Engineer: How does a nanobody grip a surface where acidic side chains crowd around hydrophobic ones and a loop offers bare backbone? That is the problem at this site on a phosphoribosyltransferase domain-containing protein from Nitriliruptoria.

The target is: MIFTDRREAGRLLADALRGEPAVRGADRVVVLAVPRGGLPVAVEVARALEAPLDVAVSRSLRAPHDPEVSIGSVGADGHVEIDDAAVARLGLVEENLRAEIDERRDLVARRLALYREVLEPLDPTGAVAVVVDDGVASGGTATQACGLARRAGADTVVLAVPVASATAVPRLEQAADRVVVLTSPAEFLAVGQAYQEFPQVDDEAALAVLEQAPADSARG

The starting binder is: QVQLQESGGGLVQAGGSLRLSCTTSGFTSSIKRLSWFRQAPGEEREFVGAIRWSGGSTDYADSVKGRFTISRDNAKNTFYLQMNSLKTEDTAVYYCAAPARKGGFGGILKAYWGQGTQVTVSS

Predicted complex (target, then binder):
């Protein structure tokens, strides 16, 4: 299955989510977009579910001298998660990591501040949180976003993406209470392979998506 | 009541310049950014650029970066889009928008939009 663009993928994902038992009939549903590429998808989901939208901002902590290795994460809530197994394997102590932690904490705070120019904060306490991205290759970012939702007080975490690597699905199922995926190809090198149109979404494009979205109709 | 009105559009030769104005009224201190968008016939509205109150920082779409500049008059509630080195693909209706804070349970701030001003760039 190849999607025309993120908007089409978001509409199809919303249709699947309407049928999802964890979402259908829930007292309170909220949508949490994984920036940046998840925002065009999540806006369509939030519109269709008539649910409020916020972002789940986090950044991986990268190993010193090996930026491809994740050793933890920092969430917009200020939470720092350390992958103890990776730290032990690399022989690292917290002092080796302090500069990376501080840098990532600052980057996350600055990125969240940008979104707060167009988006009110959302409290997911007691809600079904639908965490949305445009796709999952390895599952690290999705896992971080699900963790953020759960720490923020969501009772149920549903990860919803148009496409996920089949090899990432078991990891996703450990991070979320439910995983909704429209297609799961066996060979998957990049999320863009599932899309005909896959323009880069930088911060300006992400904010513009929110500015152009239809007015949220509060169901309160 | 927040209102936005664009002006300064018109016909210009390729390579030329125009300056658009966005006159604002009813703004409160809670509004923190102003954005410019444009819409060509048969196309979706696209982001052009934005300016923040705090720090005055600006961001631009790649298609206009280096050619367009957003500024504001600190003494007035007026924002400008200076468009230089205009190309025929810049032909569009230009809108300014300001996300306003709405009371509620969290969500996307509703943007106030102007009625737009036509810019036509001839070859």
């Amino acid at each position: 299955m190849i999607f025309t663009d993120r908007r089409e993928a978001g509409r199809l994902l919303a249709d699947a989510l309407r049928g999802e038992p964890a979402v259908r009939g829930a007292d309170r549903v909220v949508v949490l977009a994984v920036p940046r590429g998840g925002l065009p998808v999540a806006v369509e989901v939030a519109r269709a579910l008539e649910a409020p939208l916020d972002v789940a901002v986090s950044r991986s902590l990268r190993a010193p001298h090996d930026p491809e290795v994740s050793i933890g994460s920092v969430g917009a809530d200020g939470h720092v998660e350390i992958d103890d197994a990776a730290v032990a394997r690399l022989g690292l102590v917290e002092e080796n990591l302090r500069a990376e932690i501080d840098e990532r904490r600052d980057l996350v705070a600055r990125r969240l501040a940008l979104y707060r120019e167009v988006l009110e904060p959302l409290d997911p306490t007691g809600a079904v949180a639908v965490v949305v991205d445009d796709g999952v290759a390895s599952g690290g970012t999705a896992t971080q976003a699900c963790g953020l939702a759960r720490r923020a007080g969501a009772d149920t975490v549903v990860l919803a993406v148009p496409v996920a690597s089949a090899t990432a699905v078991p990891r996703l199922e450990q991070a979320a209470d439910r995983v909704v995926v429209l297609t799961s190809p066996a060979e998957f090198l990049a999320v863009g392979q599932a899309y005909q149109e896959f323009p880069q979404v930088d911060d300006e494009a992400a904010l513009a998506v929110l500015e152009q979205a239809p007015a949220d109709s509060a169901r309160g | 009541q927040v209102q936005l009105q664009e002006s300064g559009g018109g016909l210009v030769q390729a390579g030329g310049s125009l300056r658009l104005s966005c006159t604002t009224s009813g703004f409160t201190s809670s509004i923190k950014r102003l954005s410019w968008f444009r819409q060509a016939p048969g196309e979706e509205r696209e982001f052009v650029g934005a300016i923040r109150w705090s720090g005055g920082s600006t961001d631009y779409a790649d298609s206009v970066k280096g050619r367009f500049t957003i500024s504001r008059d600190n003494a007035k509630n007026t924002f400008y889009l200076q468009m230089n080195s205009l190309k025929t693909e810049d032909t569009a209706v230009y809108y300014c928008a300001a996300p306003a804070r709405k009371g509620g349970f969290g969500g996307i701030l509703k943007a106030y939009w102007g009625q737009g001003t036509q810019v036509t760039v001839s070859s």

Analyst: Every structure and change in binding here is calculated by a model, not measured. Numbering is sequential along each chain, with no antibody scheme. Replaced residues are always the binder's, and each mutant faces the reference, the best design so far.

Engineer: What about Gly107 to Leu, Ile108 to Val and Leu109 to Ile, in CDR3?

Analyst: Gly107 and Leu109 form backbone hydrogen bonds with target Glu120 and Val118, while Ile108 rests against target Leu210. Predicted binding is much weaker, with no reliable pose. The replacements may disturb that backbone pairing.

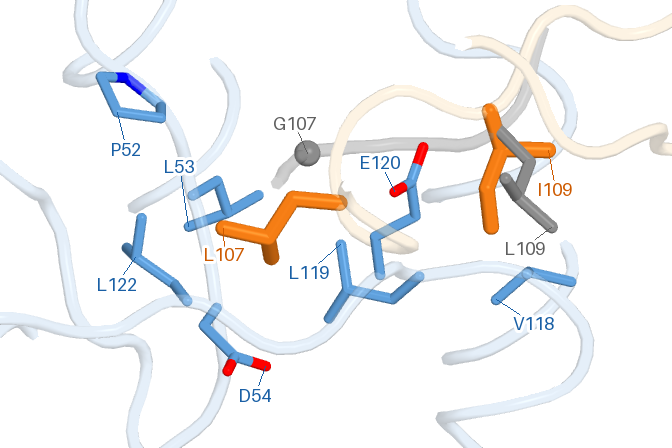
Gly107 to Leu and Leu109 to Ile near target Val118 and Glu120, with old side chains gray, new ones orange and target residues blue. Each close-up shows one of several predicted models, with close polar atoms joined by dashes; a bond that most other predictions lack is treated as absent in the text.

Engineer: And Gly106 to Ser?

Analyst: Gly106 grazes target Pro52. Predicted affinity is higher, making this the reference. Ser106 hydrogen-bonds through its backbone to target Leu53 and Asp216, so serine may help by shaping the loop.

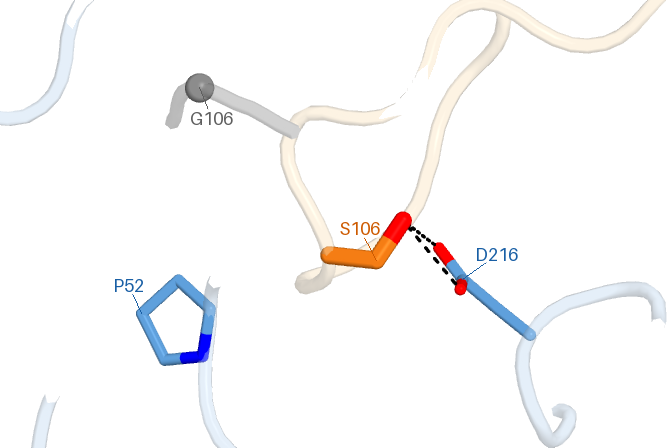
Gly106 to Ser beside target Pro52 and Asp216.

Engineer: Arg33 to Ser, Ser106 to Trp and Leu109 to Ala?

Analyst: Arg33, in CDR1, forms salt bridges with target Glu117, Glu204 and Glu211; the others pair with target Leu53 and Val118. The predicted effect is strongly negative, and no convincing complex emerges. Losing a positive charge among acids plausibly contributes.

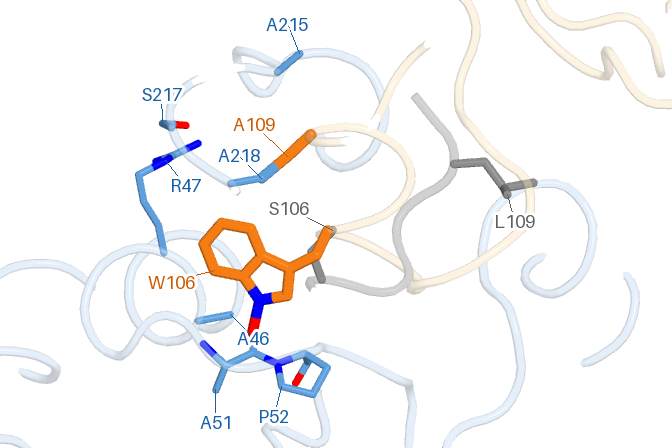
Ser106 to Trp and Leu109 to Ala, with target Pro52 and Ala215.

Engineer: What does Ile108 to Pro do?

Analyst: Ile108 lies against target Leu53 and Leu210. Proline is predicted to be very harmful, leaving the pose uncertain. Its ring may distort the segment while filling the hydrophobic space poorly.

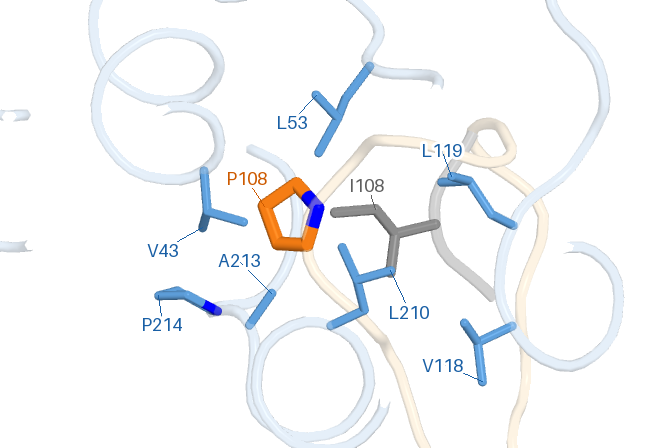
Ile108 to Pro among target Leu53, Leu119 and Leu210.

Engineer: And Ile108 to Leu?

Analyst: Starting from those same contacts, predicted binding is much weaker, without a dependable pose. Leucine matches isoleucine in size, so the position of the branch probably matters.

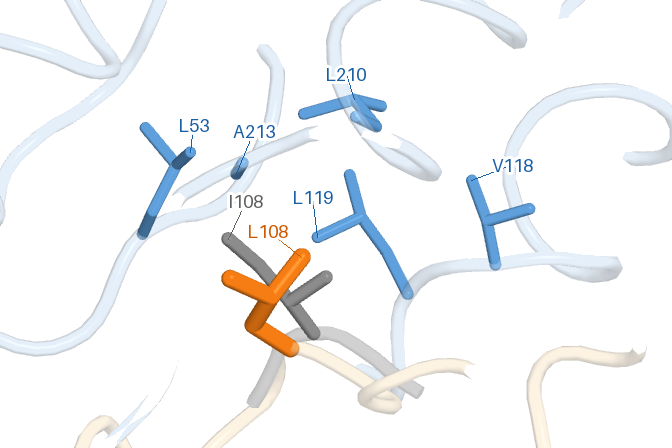
Ile108 to Leu among target Leu53, Leu119 and Leu210.

Engineer: How about Ala50 to Asn with Phe105 to Ala?

Analyst: Ala50, in CDR2, brushes target Glu204; Phe105, in CDR3, leans on target Glu50, Ala51 and Asp216. The mutant is far inferior by the score and cannot be placed confidently. Crowding at 50 or lost packing at 105 could be responsible.

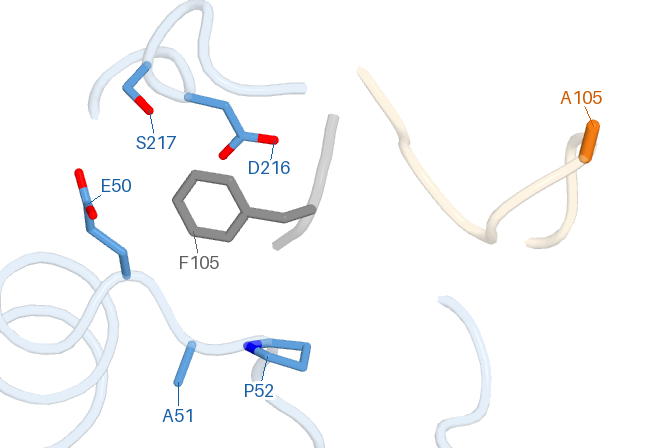
Phe105 to Ala near target Glu50, Ala51 and Asp216.

Engineer: Lys102 to Arg with Phe105 to Arg?

Analyst: Lys102 has no steady partner, and Phe105 has the contacts just described. Predicted binding is stronger, so both replacements enter the reference. Arg102 remains free, while Arg105 meets target Ala218. Binder Ile108 gains target Leu119 and Ala215, and binder Ser106 trades its bond to target Leu53 for contact with Leu122. Added positive charge may suit this acidic surface.

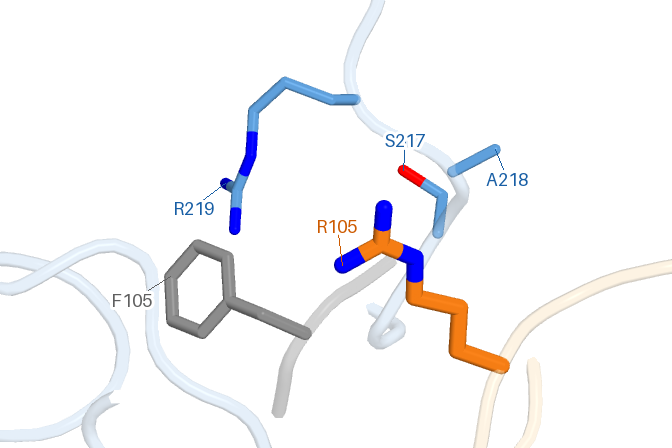
Phe105 to Arg beside target Ala218 and Arg219.

Engineer: What about Arg33 to Thr and Leu109 to Ile?

Analyst: Arg33 bridges target Glu117 and Glu211, and Leu109 lies along target Val118 through Glu120. Predicted affinity is far lower, with no trustworthy pose. Threonine cannot make salt bridges, and isoleucine may hinder backbone pairing.

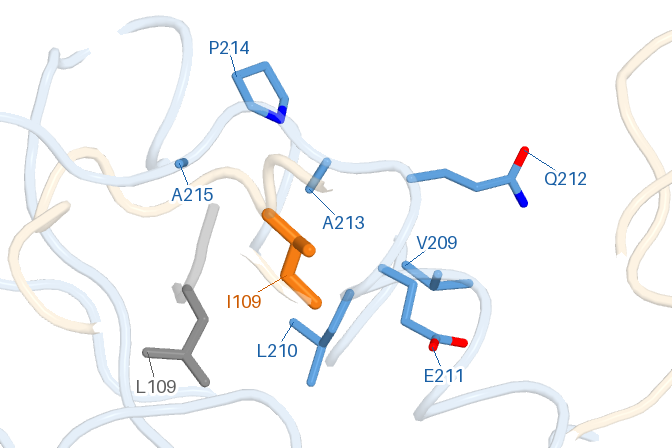
Leu109 to Ile, with target Leu210, Glu211 and Ala213.

Engineer: Ser35 to Gly, Pro99 to Gly and Arg105 to Gly?

Analyst: Ser35, in CDR1, hydrogen-bonds to target Glu211; Pro99 skims target Glu117, Val118 and Glu211; Arg105 touches target Ala218. The predicted effect is sharply negative, and the placement is unresolved. The glycines remove a hydroxyl and a charge, and may loosen the loops.

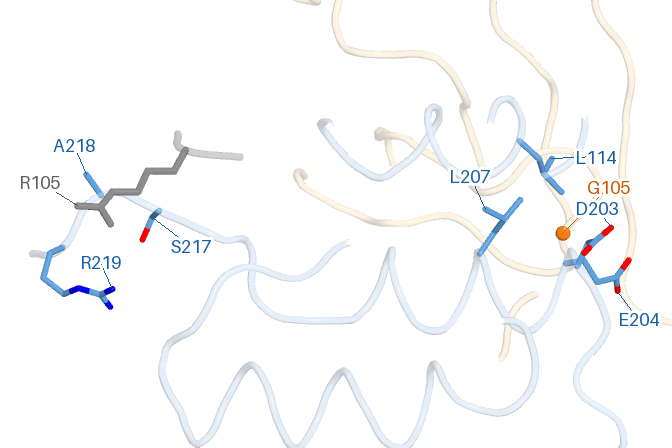
Arg105 to Gly, with target Ala218 and Arg219.

Engineer: How about Pro99 to Ser, Arg101 to Gly and Ala111 to Thr, all in CDR3?

Analyst: Pro99 has those light contacts, Arg101 forms a salt bridge with target Glu120, and Ala111 just reaches target Glu211. Predicted binding is much stronger, and this becomes the reference. Thr111 sits against Glu211 and hydrogen-bonds to its backbone, Ser99 touches lightly, and Gly101 has no steady partner. Binder Ser106 regains target Leu53, though contacts with target Leu122 and Ala215 go. Threonine's bond and a more relaxed loop may both contribute.

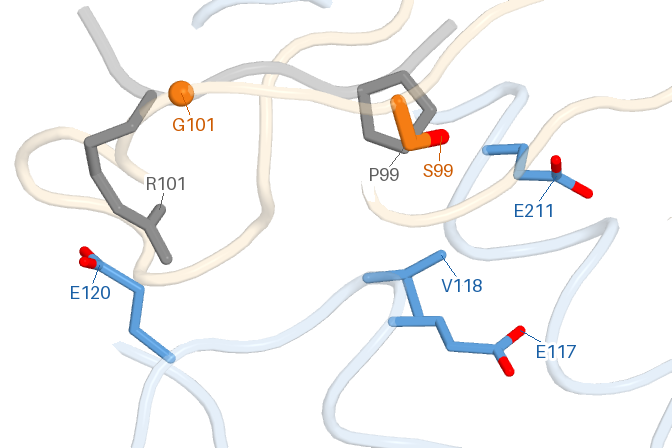
Pro99 to Ser and Arg101 to Gly near target Val118, Glu120 and Glu211.

Engineer: And Ile108 to Met?

Analyst: Ile108 now nestles against target Leu119 and Leu210. Predicted affinity is lower. Methionine keeps both and adds target Ala213, but binder Arg33 loses its bridge to target Glu204. A flexible, unbranched chain may seat the binder less well.

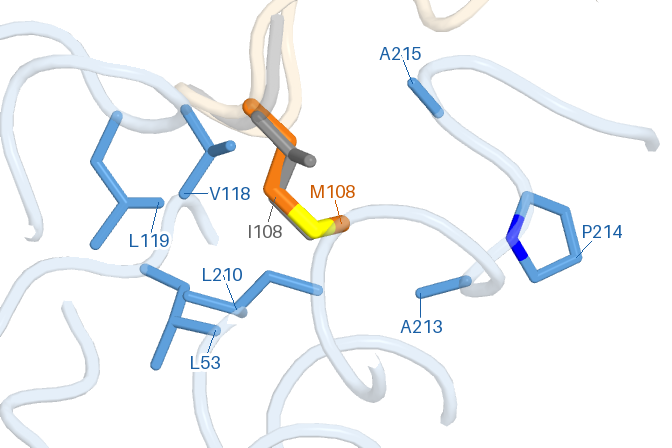
Ile108 to Met among target Leu119, Leu210 and Ala213.

Engineer: Ser35 to Asp, Arg102 to His and Lys110 to Arg?

Analyst: Ser35 bonds to target Glu211, Arg102 now has a salt bridge with target Glu120, and Lys110 grazes target Ala215. The combination is predicted to be very harmful and yields no credible pose. Aspartate probably repels Glu211, while mostly neutral histidine would weaken the bridge.

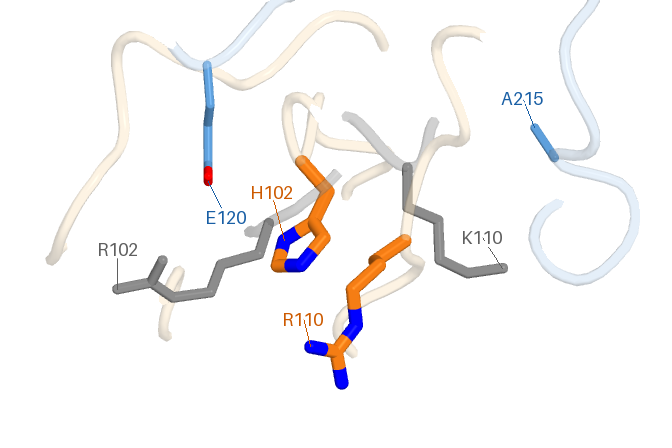
Arg102 to His and Lys110 to Arg, with target Glu120 and Ala215.

Engineer: What about Leu109 to Asn with Thr111 to Arg?

Analyst: Leu109 presses on target Val118 and Glu120, and Thr111 holds target Glu211. By the score this is far inferior, with no settled pose. Asparagine sacrifices hydrophobic surface, and arginine may be too bulky for threonine's place.

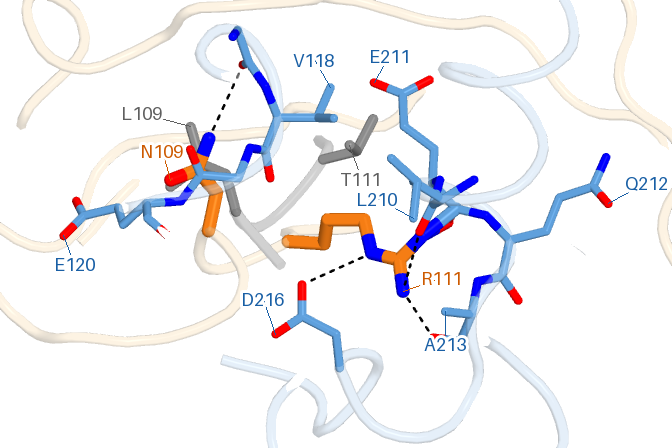
Leu109 to Asn and Thr111 to Arg, with target Val118 and Glu211.

Engineer: Arg105 to Tyr?

Analyst: Arg105 now sits near a like charge, target Arg219. Predicted binding is much weaker. Tyrosine removes that apparent repulsion and rests on target Asp216, so the contacts do not explain the result.

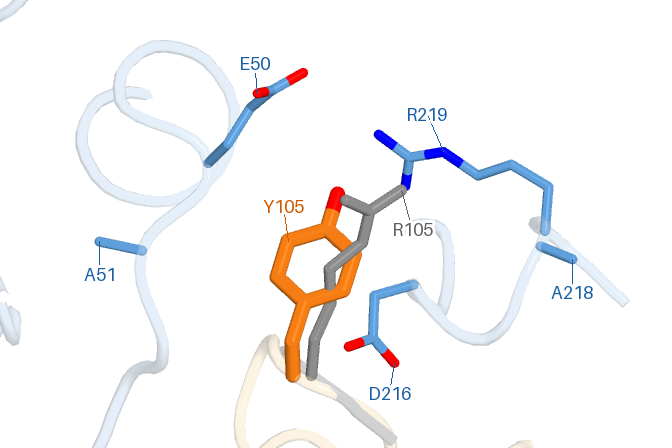
Arg105 to Tyr near target Asp216 and Arg219.

Engineer: What does Gly107 to Ala do?

Analyst: Gly107 pairs with the backbone of target Glu120. Predicted affinity is far lower, and the pose is unreliable. Just one methyl is added, suggesting that this position needs glycine's smallness or its unusual backbone angles.

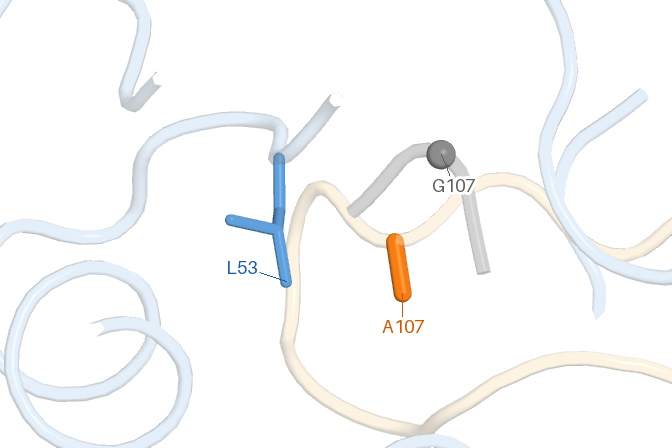
Gly107 to Ala, with target Leu53.

Engineer: And Gly107 to Arg with Leu109 to Arg?

Analyst: These make the backbone bonds to target Glu120 and Val118. The predicted effect is strongly negative, with no clear pose. Positive charge apparently cannot compensate for a poor fit along this loop.

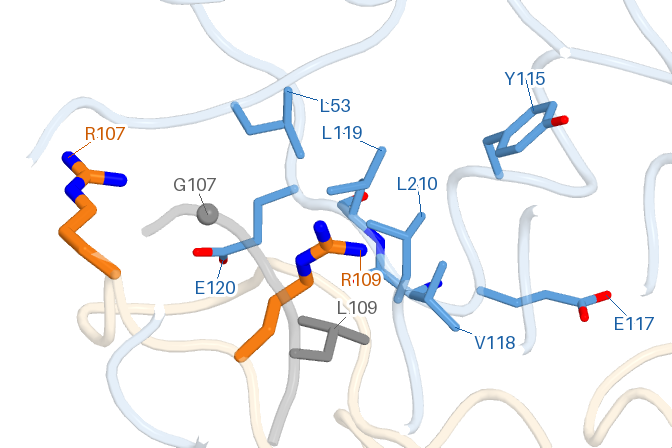
Gly107 to Arg and Leu109 to Arg near target Val118 and Glu120.

Engineer: Gly55 to Asp, Ser99 to Pro and Arg105 to Asn?

Analyst: Gly55, in CDR2, has no lasting contact; Ser99 brushes target Glu117, Val118 and Glu211; Arg105 neighbors target Arg219. The mutant is inferior by the score. Asp55 finds no partner, Pro99 contacts target Val118, and Asn105 skims target Pro52 and Asp216. A more negative binder may suit this site less.

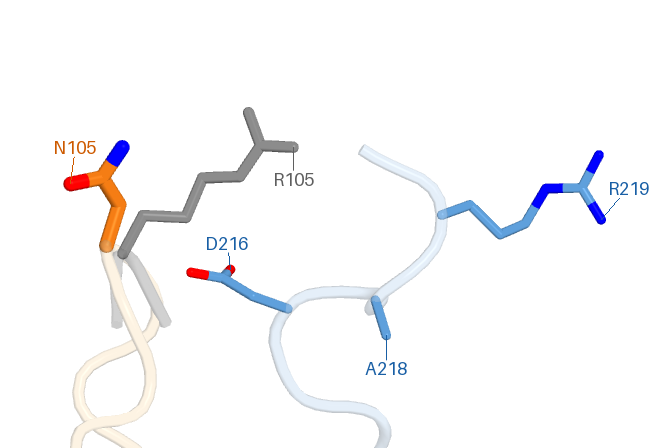
Arg105 to Asn near target Asp216 and Arg219.

Engineer: Which design comes out best?

Analyst: The one carrying Ser99, Gly101, Arg102, Arg105, Ser106 and Thr111, with predicted binding much stronger than at the start.

Its sequence is: QVQLQESGGGLVQAGGSLRLSCTTSGFTSSIKRLSWFRQAPGEEREFVGAIRWSGGSTDYADSVKGRFTISRDNAKNTFYLQMNSLKTEDTAVYYCAASAGRGGRSGILKTYWGQGTQVTVSS

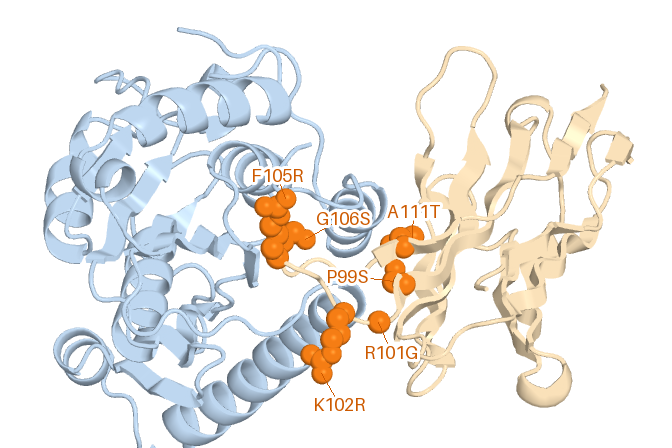
The final complex, target pale blue and binder pale orange, with side chains that differ from the start as orange spheres.

Engineer: So what does this target want from a binder?

Analyst: The predictions favor a CDR3 that pairs backbone to backbone, with binder Ser106, Gly107 and Leu109 meeting target Leu53, Glu120 and Val118. Single replacements support serine at 106, glycine at 107, isoleucine at 108 against the target's leucines, and arginine over tyrosine at 105.

They also favor binder Arg33 and Arg102 against the target's glutamates, small hydroxyl side chains at 35 and 111 beside target Glu211, and leucine at 109, though that evidence comes from combined replacements. Binder Phe37, Phe47 and Trp113 cover the target helix from Glu204 to Gln212, but remain untested. The predictions argue against added acids, bulk at 107 and even conservative substitutes at 108.